Antibody Fv variants against phosphoribosylpyrophosphate synthetase

The target was phosphoribosylpyrophosphate synthetase from Bacteroidota.

Target sequence: MSNEYAKNERDNIEKYQAKGYTSNFSVVDGKLVDVEEKTKYTPQQVFVVEEHRYEGMSNPSDMSILYVIKTEDNNKGTALIGYGPTGNLNAAEFFKDIPKENYNN

Starting Fv, numbered sequentially along each chain: VH: QVQLVQSGAEVKKPGASVKVSCKASGYTLRKQAINWVRQAPGQGLEWMGDIGKHDDDIQYDKKFQGRVTMTRDTSISTAYMELSRLRSDDTAVYYCARVLPLTEDNTYKEVWGQGTTVTVSS VL: DIQMTQSPSFLSASVGDRVTITCRASQGIIRLLAWYQQKPEKAPKRLIYAASRLQSGVPSRFSGSGSGTEFTLTISSLQPEDFATYYCQQLVGDPTTFGQGTKLEIK

The predicted pose of the binder on its target:
């Protein structure tokens, strides 16, 4: 049953990959980085098309968010960011700094 | 400086196929998506599909699904768009386009090929 | 599909005029909208990206604004080289779509 949450995350990643969101992004040194191409983006260059939230099975405060992203240069992909006691604070700050008008509300 | 150079004009009969090439110079083709857009005489722009950073990252507009094939040969920096079972309403100028990667100064540029005129007439 | 509707479809104006072209999306597209200029027998040229950001090398008389569903392209003082057809393009939906175009002619 631990696979239920991992399956849901993987299912959503695959869903968006089928729509062309194939880049994998991570946050490094205050920038969003395409891990394959090494292209770096500031918060202002990032648009959040969708967010999908997942809670940890053992500890609900171990939340993660799958961000579905497009960039100003038409790069499309996802970033899976952990938010919890062990979450990546630098990644959380990056997504907090994205302009509110760049989020799909 | 990146340029996209497309193959020359084509005249085809209905039912035939056409394969348009798009050669990149000054940059490798495999790092960015290649978009294909067409424009019928006197009409607006119509997106046909793209081939992404990976050769299997292909998306087609539903209008062309089943008739269009987009491919890339990175060894010669060339992308291809092939449209089969041509009809007279496929007469158009066909463009390839790509977005250049951002530089460290956070700018990016979009480059278009010169266009390939395809005329389908009986 | 997201429909992009431009208005007007045709515009006649004089050199020096301020011109505004509107693009409306059938659903929200955030700010992922581009504006293109196309002259006869030429490929389109991107003027504006991300609704309001000017492409490098484009004159500052061009500007864009908007978010969500309504967007504008403004030319503050029309020049002879600005007579062309203008297109918007949304980059959120699958597929991406263009507006039908606005032809700008000299009066």
């Amino acid at each position: 049953m631990s696979n239920e949450y991992a399956k849901n995350e993987r299912d959503n990643i695959e869903k968006y990959q089928a729509k062309g969101y194939t880049s994998n992004f991570s946050v490094v040194d205050g920038k969003l980085v395409d891990v394959e191409e090494k292209t770096k983006y500031t918060p202002q260059q990032v648009f959040v098309v969708e967010e999908h939230r997942y809670e940890g099975m053992s500890n609900p405060s171990d939340m993660s968010i799958l961000y579905v992203i497009k960039t100003e240069d038409n790069n499309k992909g996802t970033a899976l960011i952990g938010y919890g006691p062990t979450g990546n604070l630098n990644a959380a700050e990056f997504f907090k700094d994205i302009p509110k008008e760049n989020y799909n509300n | 400086q990146v340029q996209l150079v497309q193959s020359g004009a084509e005249v085809k009969k209905p039912g035939a196929s056409v394969k348009v090439s798009c050669k990149a110079s000054g940059y490798t083709l495999r790092k960015q998506a290649i978009n294909w857009v067409r424009q019928a005489p006197g009409q607006g722009l119509e997106w046909m599909g793209d081939i992404g950073k990976h050769d299997d990252d292909i998306q087609y507009d539903k209008k062309f699904q089943g008739r269009v094939t987009m491919t890339r040969d990175t060894s010669i920096s060339t992308a291809y768009m092939e449209l089969s079972r041509l009809r007279s309403d496929d007469t158009a100028v066909y463009y390839c386009a790509r977005v250049l990667p951002l530089t460290e100064d956070n700018t990016y540029k979009e480059v278009w090929g010169q266009g390939t005129t395809v005329t389908v007439s009986s | 599909d997201i429909q992009m509707t431009q208005s007007p479809s045709f515009l006649s104006a004089s050199v020096g005029d301020r011109v505004t072209i509107t693009c409306r999306a059938s659903q929200g597209i955030i700010r992922l909208l581009a504006w293109y200029q196309q002259k006869p027998e030429k490929a389109p040229k991107r003027l504006i990206y991300a609704a309001s950001r000017l492409q490098s090398g484009v004159p500052s008389r061009f500007s864009g604004s908007g978010s969500g569903t309504e967007f504008t392209l403004t030319i503050s003082s029309l020049q002879p080289e600005d007579f062309a057809t203008y297109y918007c393009q949304q980059l959120v939906g699958d597929p991406t779509t263009f507006g039908q175009g606005t032809k700008l002619e000299i009066k």

All structures and binding outcomes here were predicted by computation, and none was measured in an experiment.

1. The predicted binding outlook for heavy-chain Y108N was positive. In CDR-H3, Tyr108 had rested against target Glu72 and Asp73, whereas the smaller asparagine hydrogen-bonded to the Glu72 backbone. Heavy-chain Gln59 and Leu102 also gained hydrogen bonds, to target Ala18 and Asp73 respectively. A well-placed polar group apparently served better here than aromatic packing alone. This mutant became the working design.

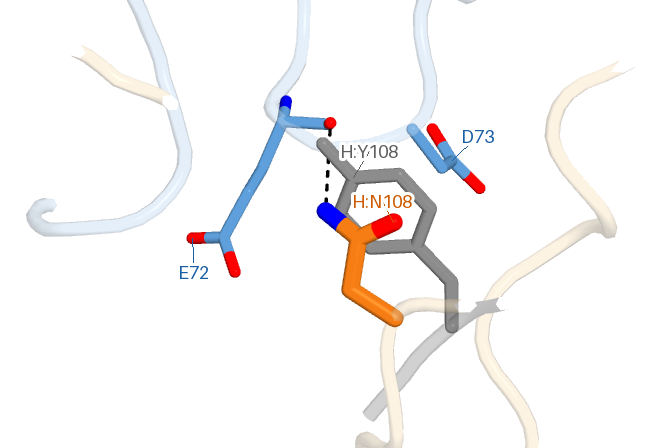
Heavy-chain Y108N is shown with the old side chain in gray, the new one in orange, and target Glu72 and Asp73 in blue. Here and below, any dashes link polar atoms that lie close in one sampled model; a bond that most other predictions lack is treated as absent in the text.

2. If tested, light-chain R53D + L91G was expected to come out far behind the working design. Arg53 in CDR-L2 had formed a salt bridge with target Glu72 and a hydrogen bond to the Gln44 backbone; aspartate instead put a negative charge beside Glu72. Gly91 in CDR-L3 kept the backbone hydrogen bond to target Lys70. Charge repulsion, a loop loosened by glycine, or both could have been responsible. Neither mutation was kept.

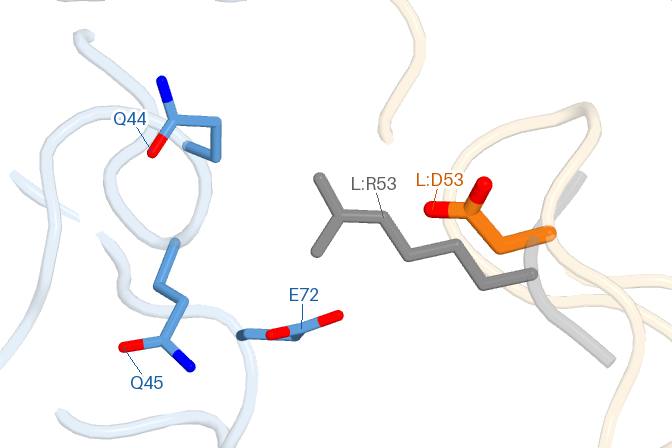
Light-chain R53D is shown with target Gln44, Gln45 and Glu72.

3. Under heavy-chain V99Q + light-chain Y49R, predicted binding was severely impaired. Val99 in CDR-H3 had sat against target Asp73 and Asn74, while framework Tyr49 had both touched and hydrogen-bonded to target Glu72. The mutant could not be placed reliably on the target, so there were no new contacts to show which mutation did the harm. Both were dropped.

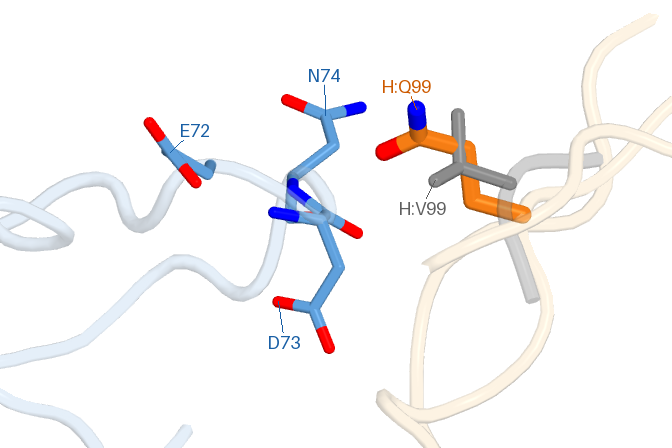
Heavy-chain V99Q is shown with target Glu72, Asp73 and Asn74.

4. The computed binding outlook for heavy-chain L102K was strongly negative. Leu102 in CDR-H3 had lain against target Tyr41 and Asp73, with a backbone hydrogen bond to the latter. With lysine, no dependable arrangement of the complex emerged. Despite the acids nearby, this spot seemed to need leucine's branched, nonpolar surface more than a positive charge, and leucine stayed.

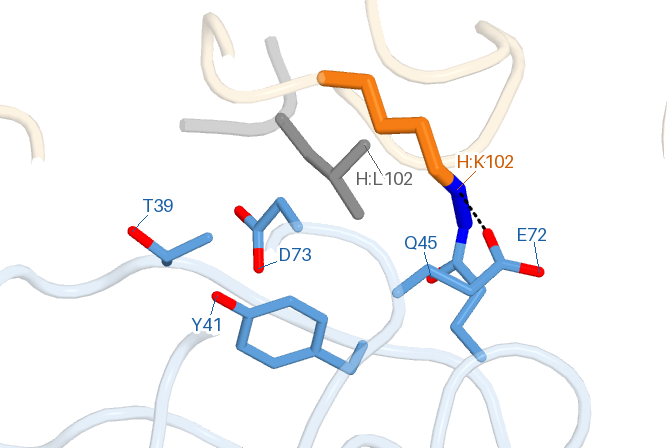
Heavy-chain L102K is shown with target Tyr41, Glu72 and Asp73.

5. In a test, heavy-chain N108H was expected to finish level with the working design. Histidine kept asparagine's hydrogen bond to the target Glu72 backbone and added packing against Glu72 and Asp73, much as tyrosine had provided. The extra packing brought no clear gain, suggesting that the hydrogen bond was the more useful feature. Asn108 was retained.

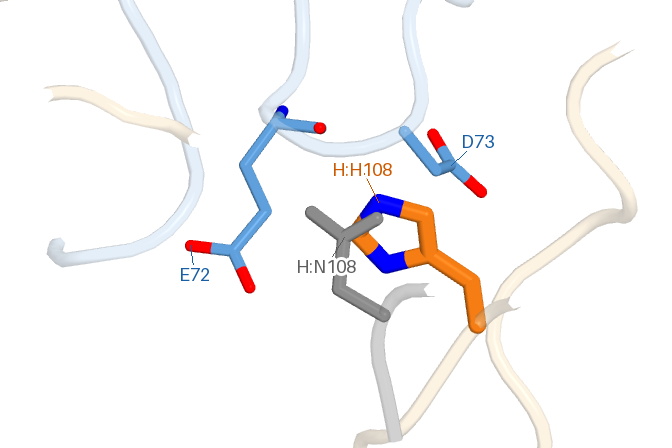
Heavy-chain N108H is shown with target Glu72 and Asp73.

6. Modelled binding was preserved under heavy-chain H54K + D57E, both in CDR-H2. Lys54 replaced histidine's hydrogen bond to target Glu36 with a salt bridge, and Glu57 met target Thr22 just as aspartate had. Elsewhere, heavy-chain Lys53 gained a hydrogen bond to target Asn75 while heavy-chain Gln59 lost its bond to target Ala18. These looked like roughly even polar exchanges, and the pair was not adopted.

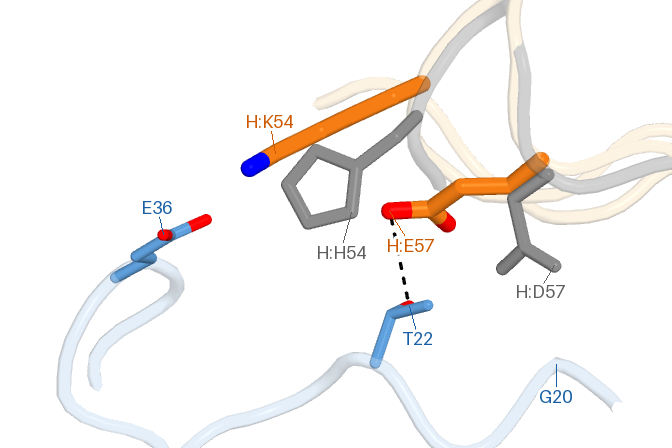
Heavy-chain H54K + D57E is shown with target Gly20, Thr22 and Glu36.

7. For heavy-chain Q32R, the predicted binding outlook was favorable. Gln32 in CDR-H1 had made no consistent contact with the target. Arginine formed salt bridges with target Glu37 and Asp73, hydrogen-bonded to Tyr41 and the Asp73 backbone, and leaned on Asn75. Its length and broad, charged tip probably suited this acidic patch, outweighing a lost hydrogen bond between light-chain Arg53 and target Gln44. The mutation joined the working design.

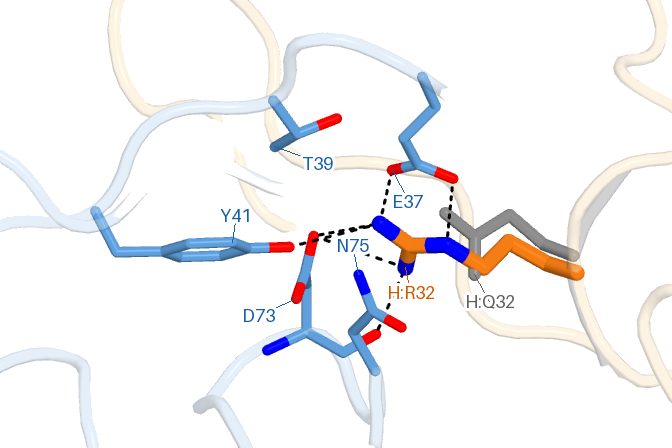
Heavy-chain Q32R is shown with target Glu37, Tyr41, Asp73 and Asn75.

8. Heavy-chain V99I was predicted to fall well behind the working design if tested. Valine had fitted against target Asp73 and Asn74, but isoleucine only grazed Asn74, and heavy-chain Asn108 lost its hydrogen bond to target Glu72. That a larger side chain made less contact suggested a tight site, where one extra carbon could shift CDR-H3. Valine remained.

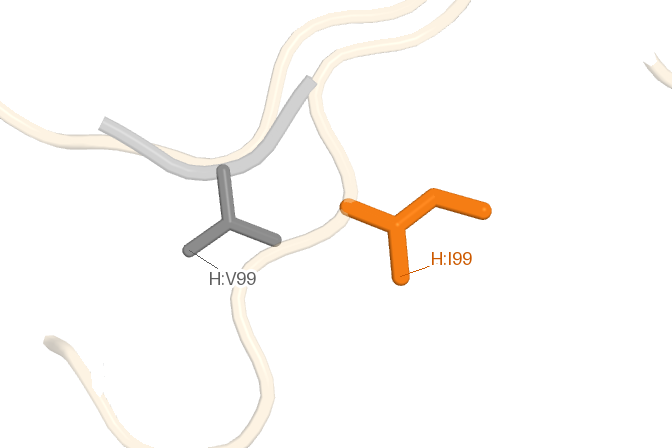
Heavy-chain V99I is shown with the old binder laid onto the new pose and no target residue near enough to draw.

9. Binding under light-chain L91D was predicted to be greatly weakened. Leu91 had met target Lys70 through a backbone hydrogen bond, and aspartate might have seemed a natural partner for that lysine, yet the mutant had no trustworthy docked position. The contacts did not explain this, although the leucine side chain may have supported the shape of CDR-L3. The mutation was discarded.

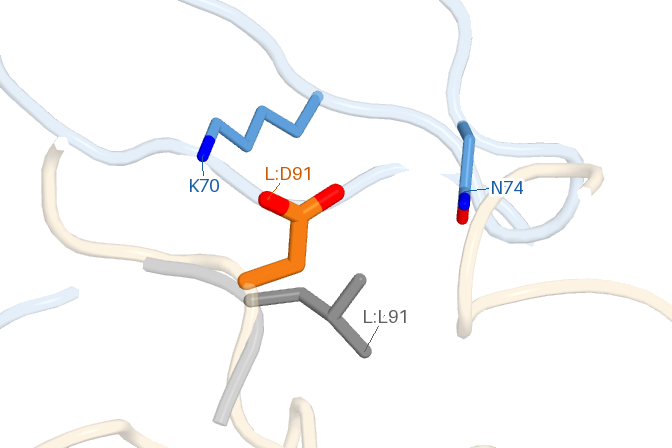
The light-chain L91D mutant is laid onto the earlier design's pose, with target Lys70 and Asn74.

10. The modelled binding outlook for light-chain R31Q + A50L was very poor. Arg31 in CDR-L1 had rested on target Glu101, and Ala50 in CDR-L2 had just reached target Phe47. The mutant's placement was too uncertain to read contacts from. Removing a positive charge near an acid or crowding Phe47 could each have hurt, but the two effects were not separated. The working design was unchanged.

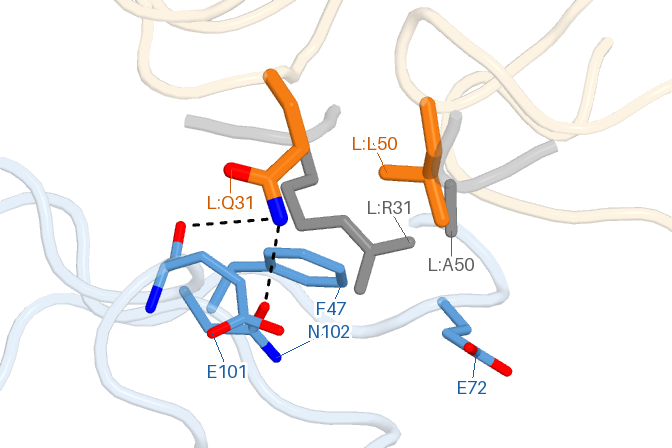
Light-chain R31Q + A50L is shown with target Phe47, Glu72, Glu101 and Asn102.

11. If tested, light-chain Y49K was expected to trail the working design. Framework Tyr49 by then only brushed target Glu72, whereas lysine lay against it and formed a salt bridge. However, heavy-chain Asn108 lost its hydrogen bond to the same glutamate, and light-chain Ile30 lost contact with target Val49. The new charge pair may have come at the expense of the surrounding fit, and tyrosine was kept.

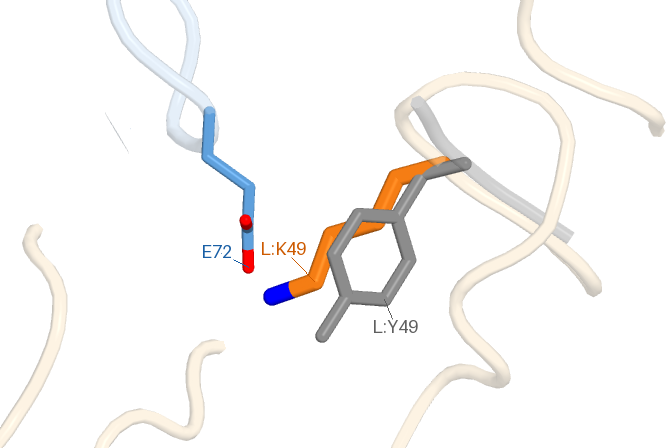
Light-chain Y49K is shown with target Glu72.

12. Predicted binding was maintained under light-chain I30L. In CDR-L1, leucine kept isoleucine's contacts with target Phe47, Asn102, Tyr103 and Asn104, though not Val49. Light-chain Asp94 gained a salt bridge with target Lys70, perhaps offsetting the loss of heavy-chain Asn108's hydrogen bond to target Glu72. This surface appeared to accept either nonpolar shape, and Ile30 stayed.

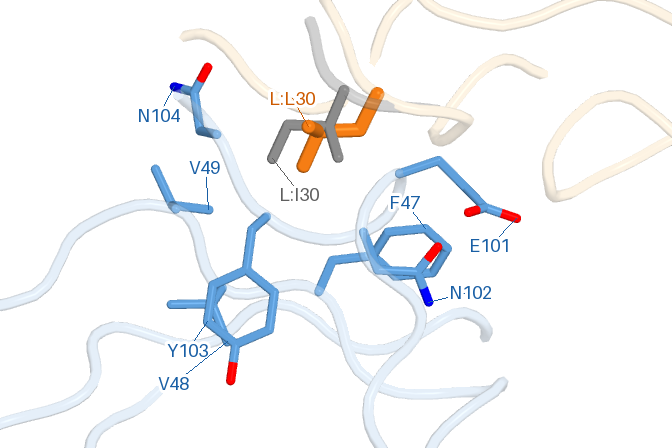
Light-chain I30L is shown with target Phe47, Val49, Asn102, Tyr103 and Asn104.

13. Heavy-chain D57S + light-chain A50V had a positive computed binding outlook. Ser57, like the aspartate before it, only skimmed target Gly20 and Thr22. Val50 settled against target Phe47 and Glu72, where alanine had scarcely reached Phe47. Heavy-chain His54 and light-chain Arg53 regained hydrogen bonds to target Glu36 and Gln44 respectively, and heavy-chain Leu102 added contact with target Glu72. Better filling beside Phe47 was a plausible cause, but neither mutation was tried alone. Both entered the working design.

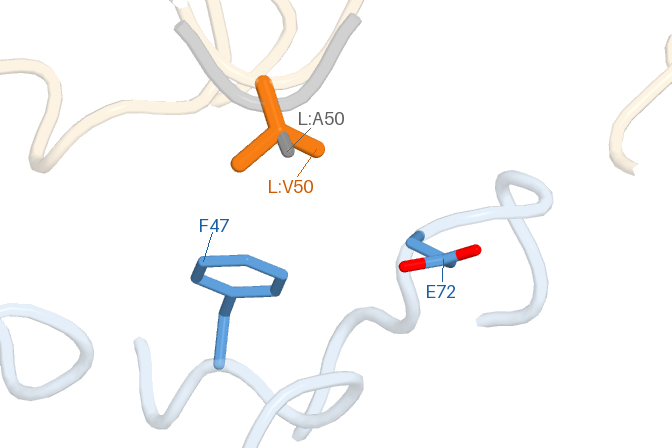
Light-chain A50V is shown with target Phe47 and Glu72.

14. Light-chain R53S was expected to test about even with the working design. Serine gave up arginine's salt bridge with target Glu72 and its hydrogen bond to the Gln44 backbone, making no lasting contact of its own. Light-chain Arg31 shifted from target Glu101 to Phe47. The salt bridge thus appeared dispensable, at least in this background. Arg53 was nevertheless retained, as serine offered no gain.

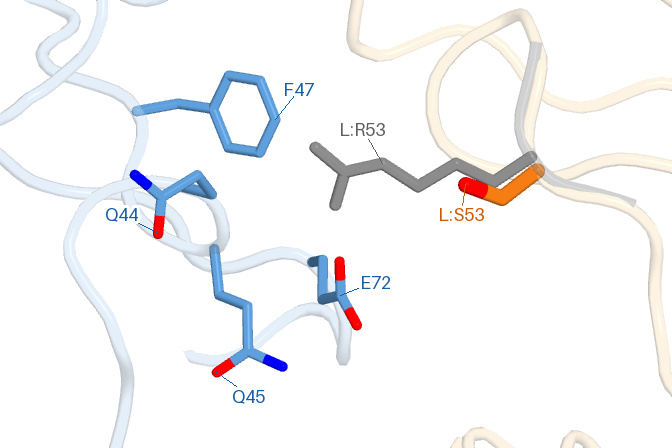
Light-chain R53S is shown with target Gln44, Gln45, Phe47 and Glu72.

15. Under heavy-chain L102G, modelled binding was sharply reduced. Glycine kept the backbone hydrogen bond to target Asp73 but lost all of leucine's packing against Tyr41, Glu72 and Asp73. Heavy-chain Asn106 also lost its hydrogen bond to target Gln45. Together with L102K, this pointed to a need for nonpolar bulk here, and the mutation was set aside.

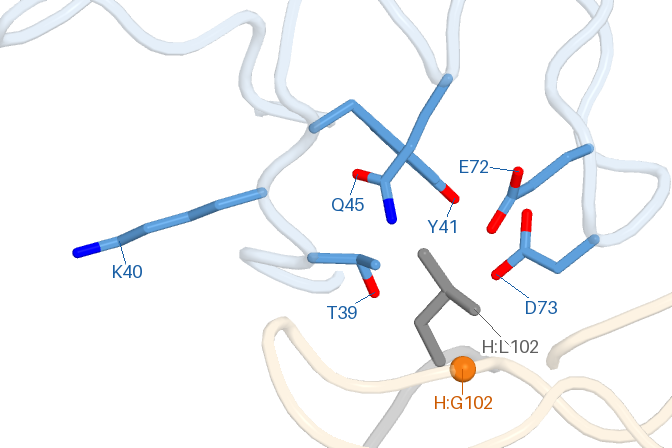
Heavy-chain L102G is shown with target Tyr41, Gln45, Glu72 and Asp73.

16. The predicted binding outlook for heavy-chain R32K was negative. Lysine held on to target Asp73 through a salt bridge and a hydrogen bond to its backbone, but lacked arginine's links to Glu37, Tyr41 and Asn75. Heavy-chain Lys53 also lost its salt bridge with target Glu37, and heavy-chain His54 parted from target Thr22. Charge alone seemed insufficient, probably because arginine's forked tip could engage several partners at once. Arg32 stayed.

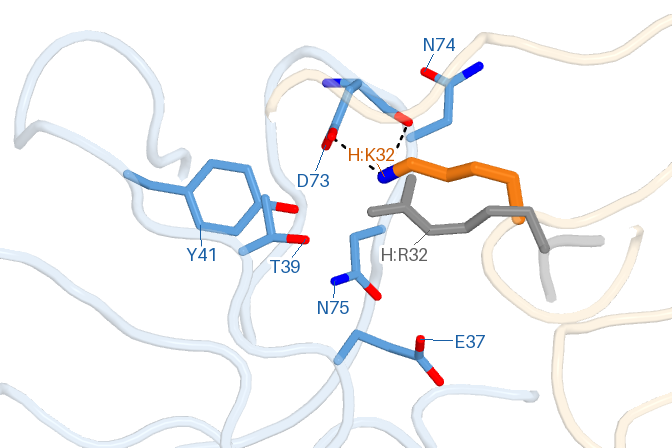
Heavy-chain R32K is shown with target Glu37, Tyr41, Asp73 and Asn75.

17. If tested, heavy-chain S57N + light-chain R53K was expected to come out level with the working design. Asn57 hydrogen-bonded to target Thr22, which serine had only grazed. Lys53 kept the salt bridge with target Glu72 but not the bond to Gln44. Other changes included a new hydrogen bond from light-chain Asp94 to target Tyr21 and lost packing between heavy-chain Leu102 and target Glu72. Gains and losses apparently balanced, and neither mutation was carried forward.

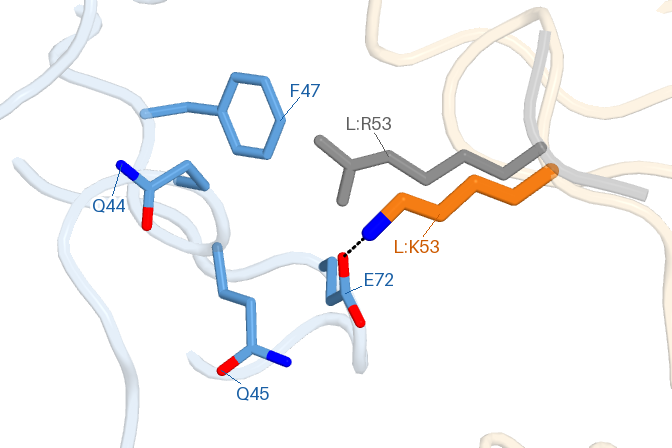
Light-chain R53K is shown with target Gln44, Gln45, Phe47 and Glu72.

The best design overall was mutant 13, which carried heavy-chain Q32R + D57S + Y108N and light-chain A50V. It was predicted to bind far better than the starting Fv, and its interface was modelled with confidence.

Final sequence: VH: QVQLVQSGAEVKKPGASVKVSCKASGYTLRKRAINWVRQAPGQGLEWMGDIGKHDDSIQYDKKFQGRVTMTRDTSISTAYMELSRLRSDDTAVYYCARVLPLTEDNTNKEVWGQGTTVTVSS VL: DIQMTQSPSFLSASVGDRVTITCRASQGIIRLLAWYQQKPEKAPKRLIYVASRLQSGVPSRFSGSGSGTEFTLTISSLQPEDFATYYCQQLVGDPTTFGQGTKLEIK

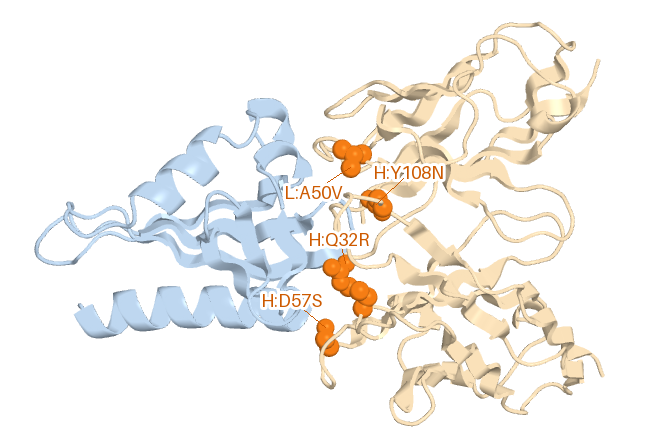
The whole final complex is shown with the target in pale blue, the binder in pale orange, and side chains that differ from the start as orange spheres.

The predictions favored a binder built around the target's acidic Glu72 and Asp73 and the aromatic Tyr41 and Phe47. On the heavy chain, that meant arginine at 32 to span target Glu37 and Asp73, a compact valine at 99, leucine at 102 against target Tyr41, and asparagine or histidine at 108 to reach the target Glu72 backbone. On the light chain, they favored isoleucine or leucine at 30, tyrosine at 49 and leucine at 91. Valine at light-chain 50 fitted against target Phe47, although its benefit was seen only alongside heavy-chain D57S. Heavy-chain 54 and 57 accepted other polar residues in paired mutants, and light-chain 53 tolerated serine or, in a pair, lysine.

The predictions disfavored enlarging heavy-chain Val99, removing or charging the side chain of heavy-chain Leu102, and exchanging heavy-chain Arg32 for lysine. They also argued against aspartate at light-chain 91 and, less certainly, at light-chain 53 beside target Glu72. Adding positive charge near the target's acids was no general remedy: predicted binding rose when arginine replaced a residue with no steady contact, but fell when lysine replaced heavy-chain Leu102 or light-chain Tyr49.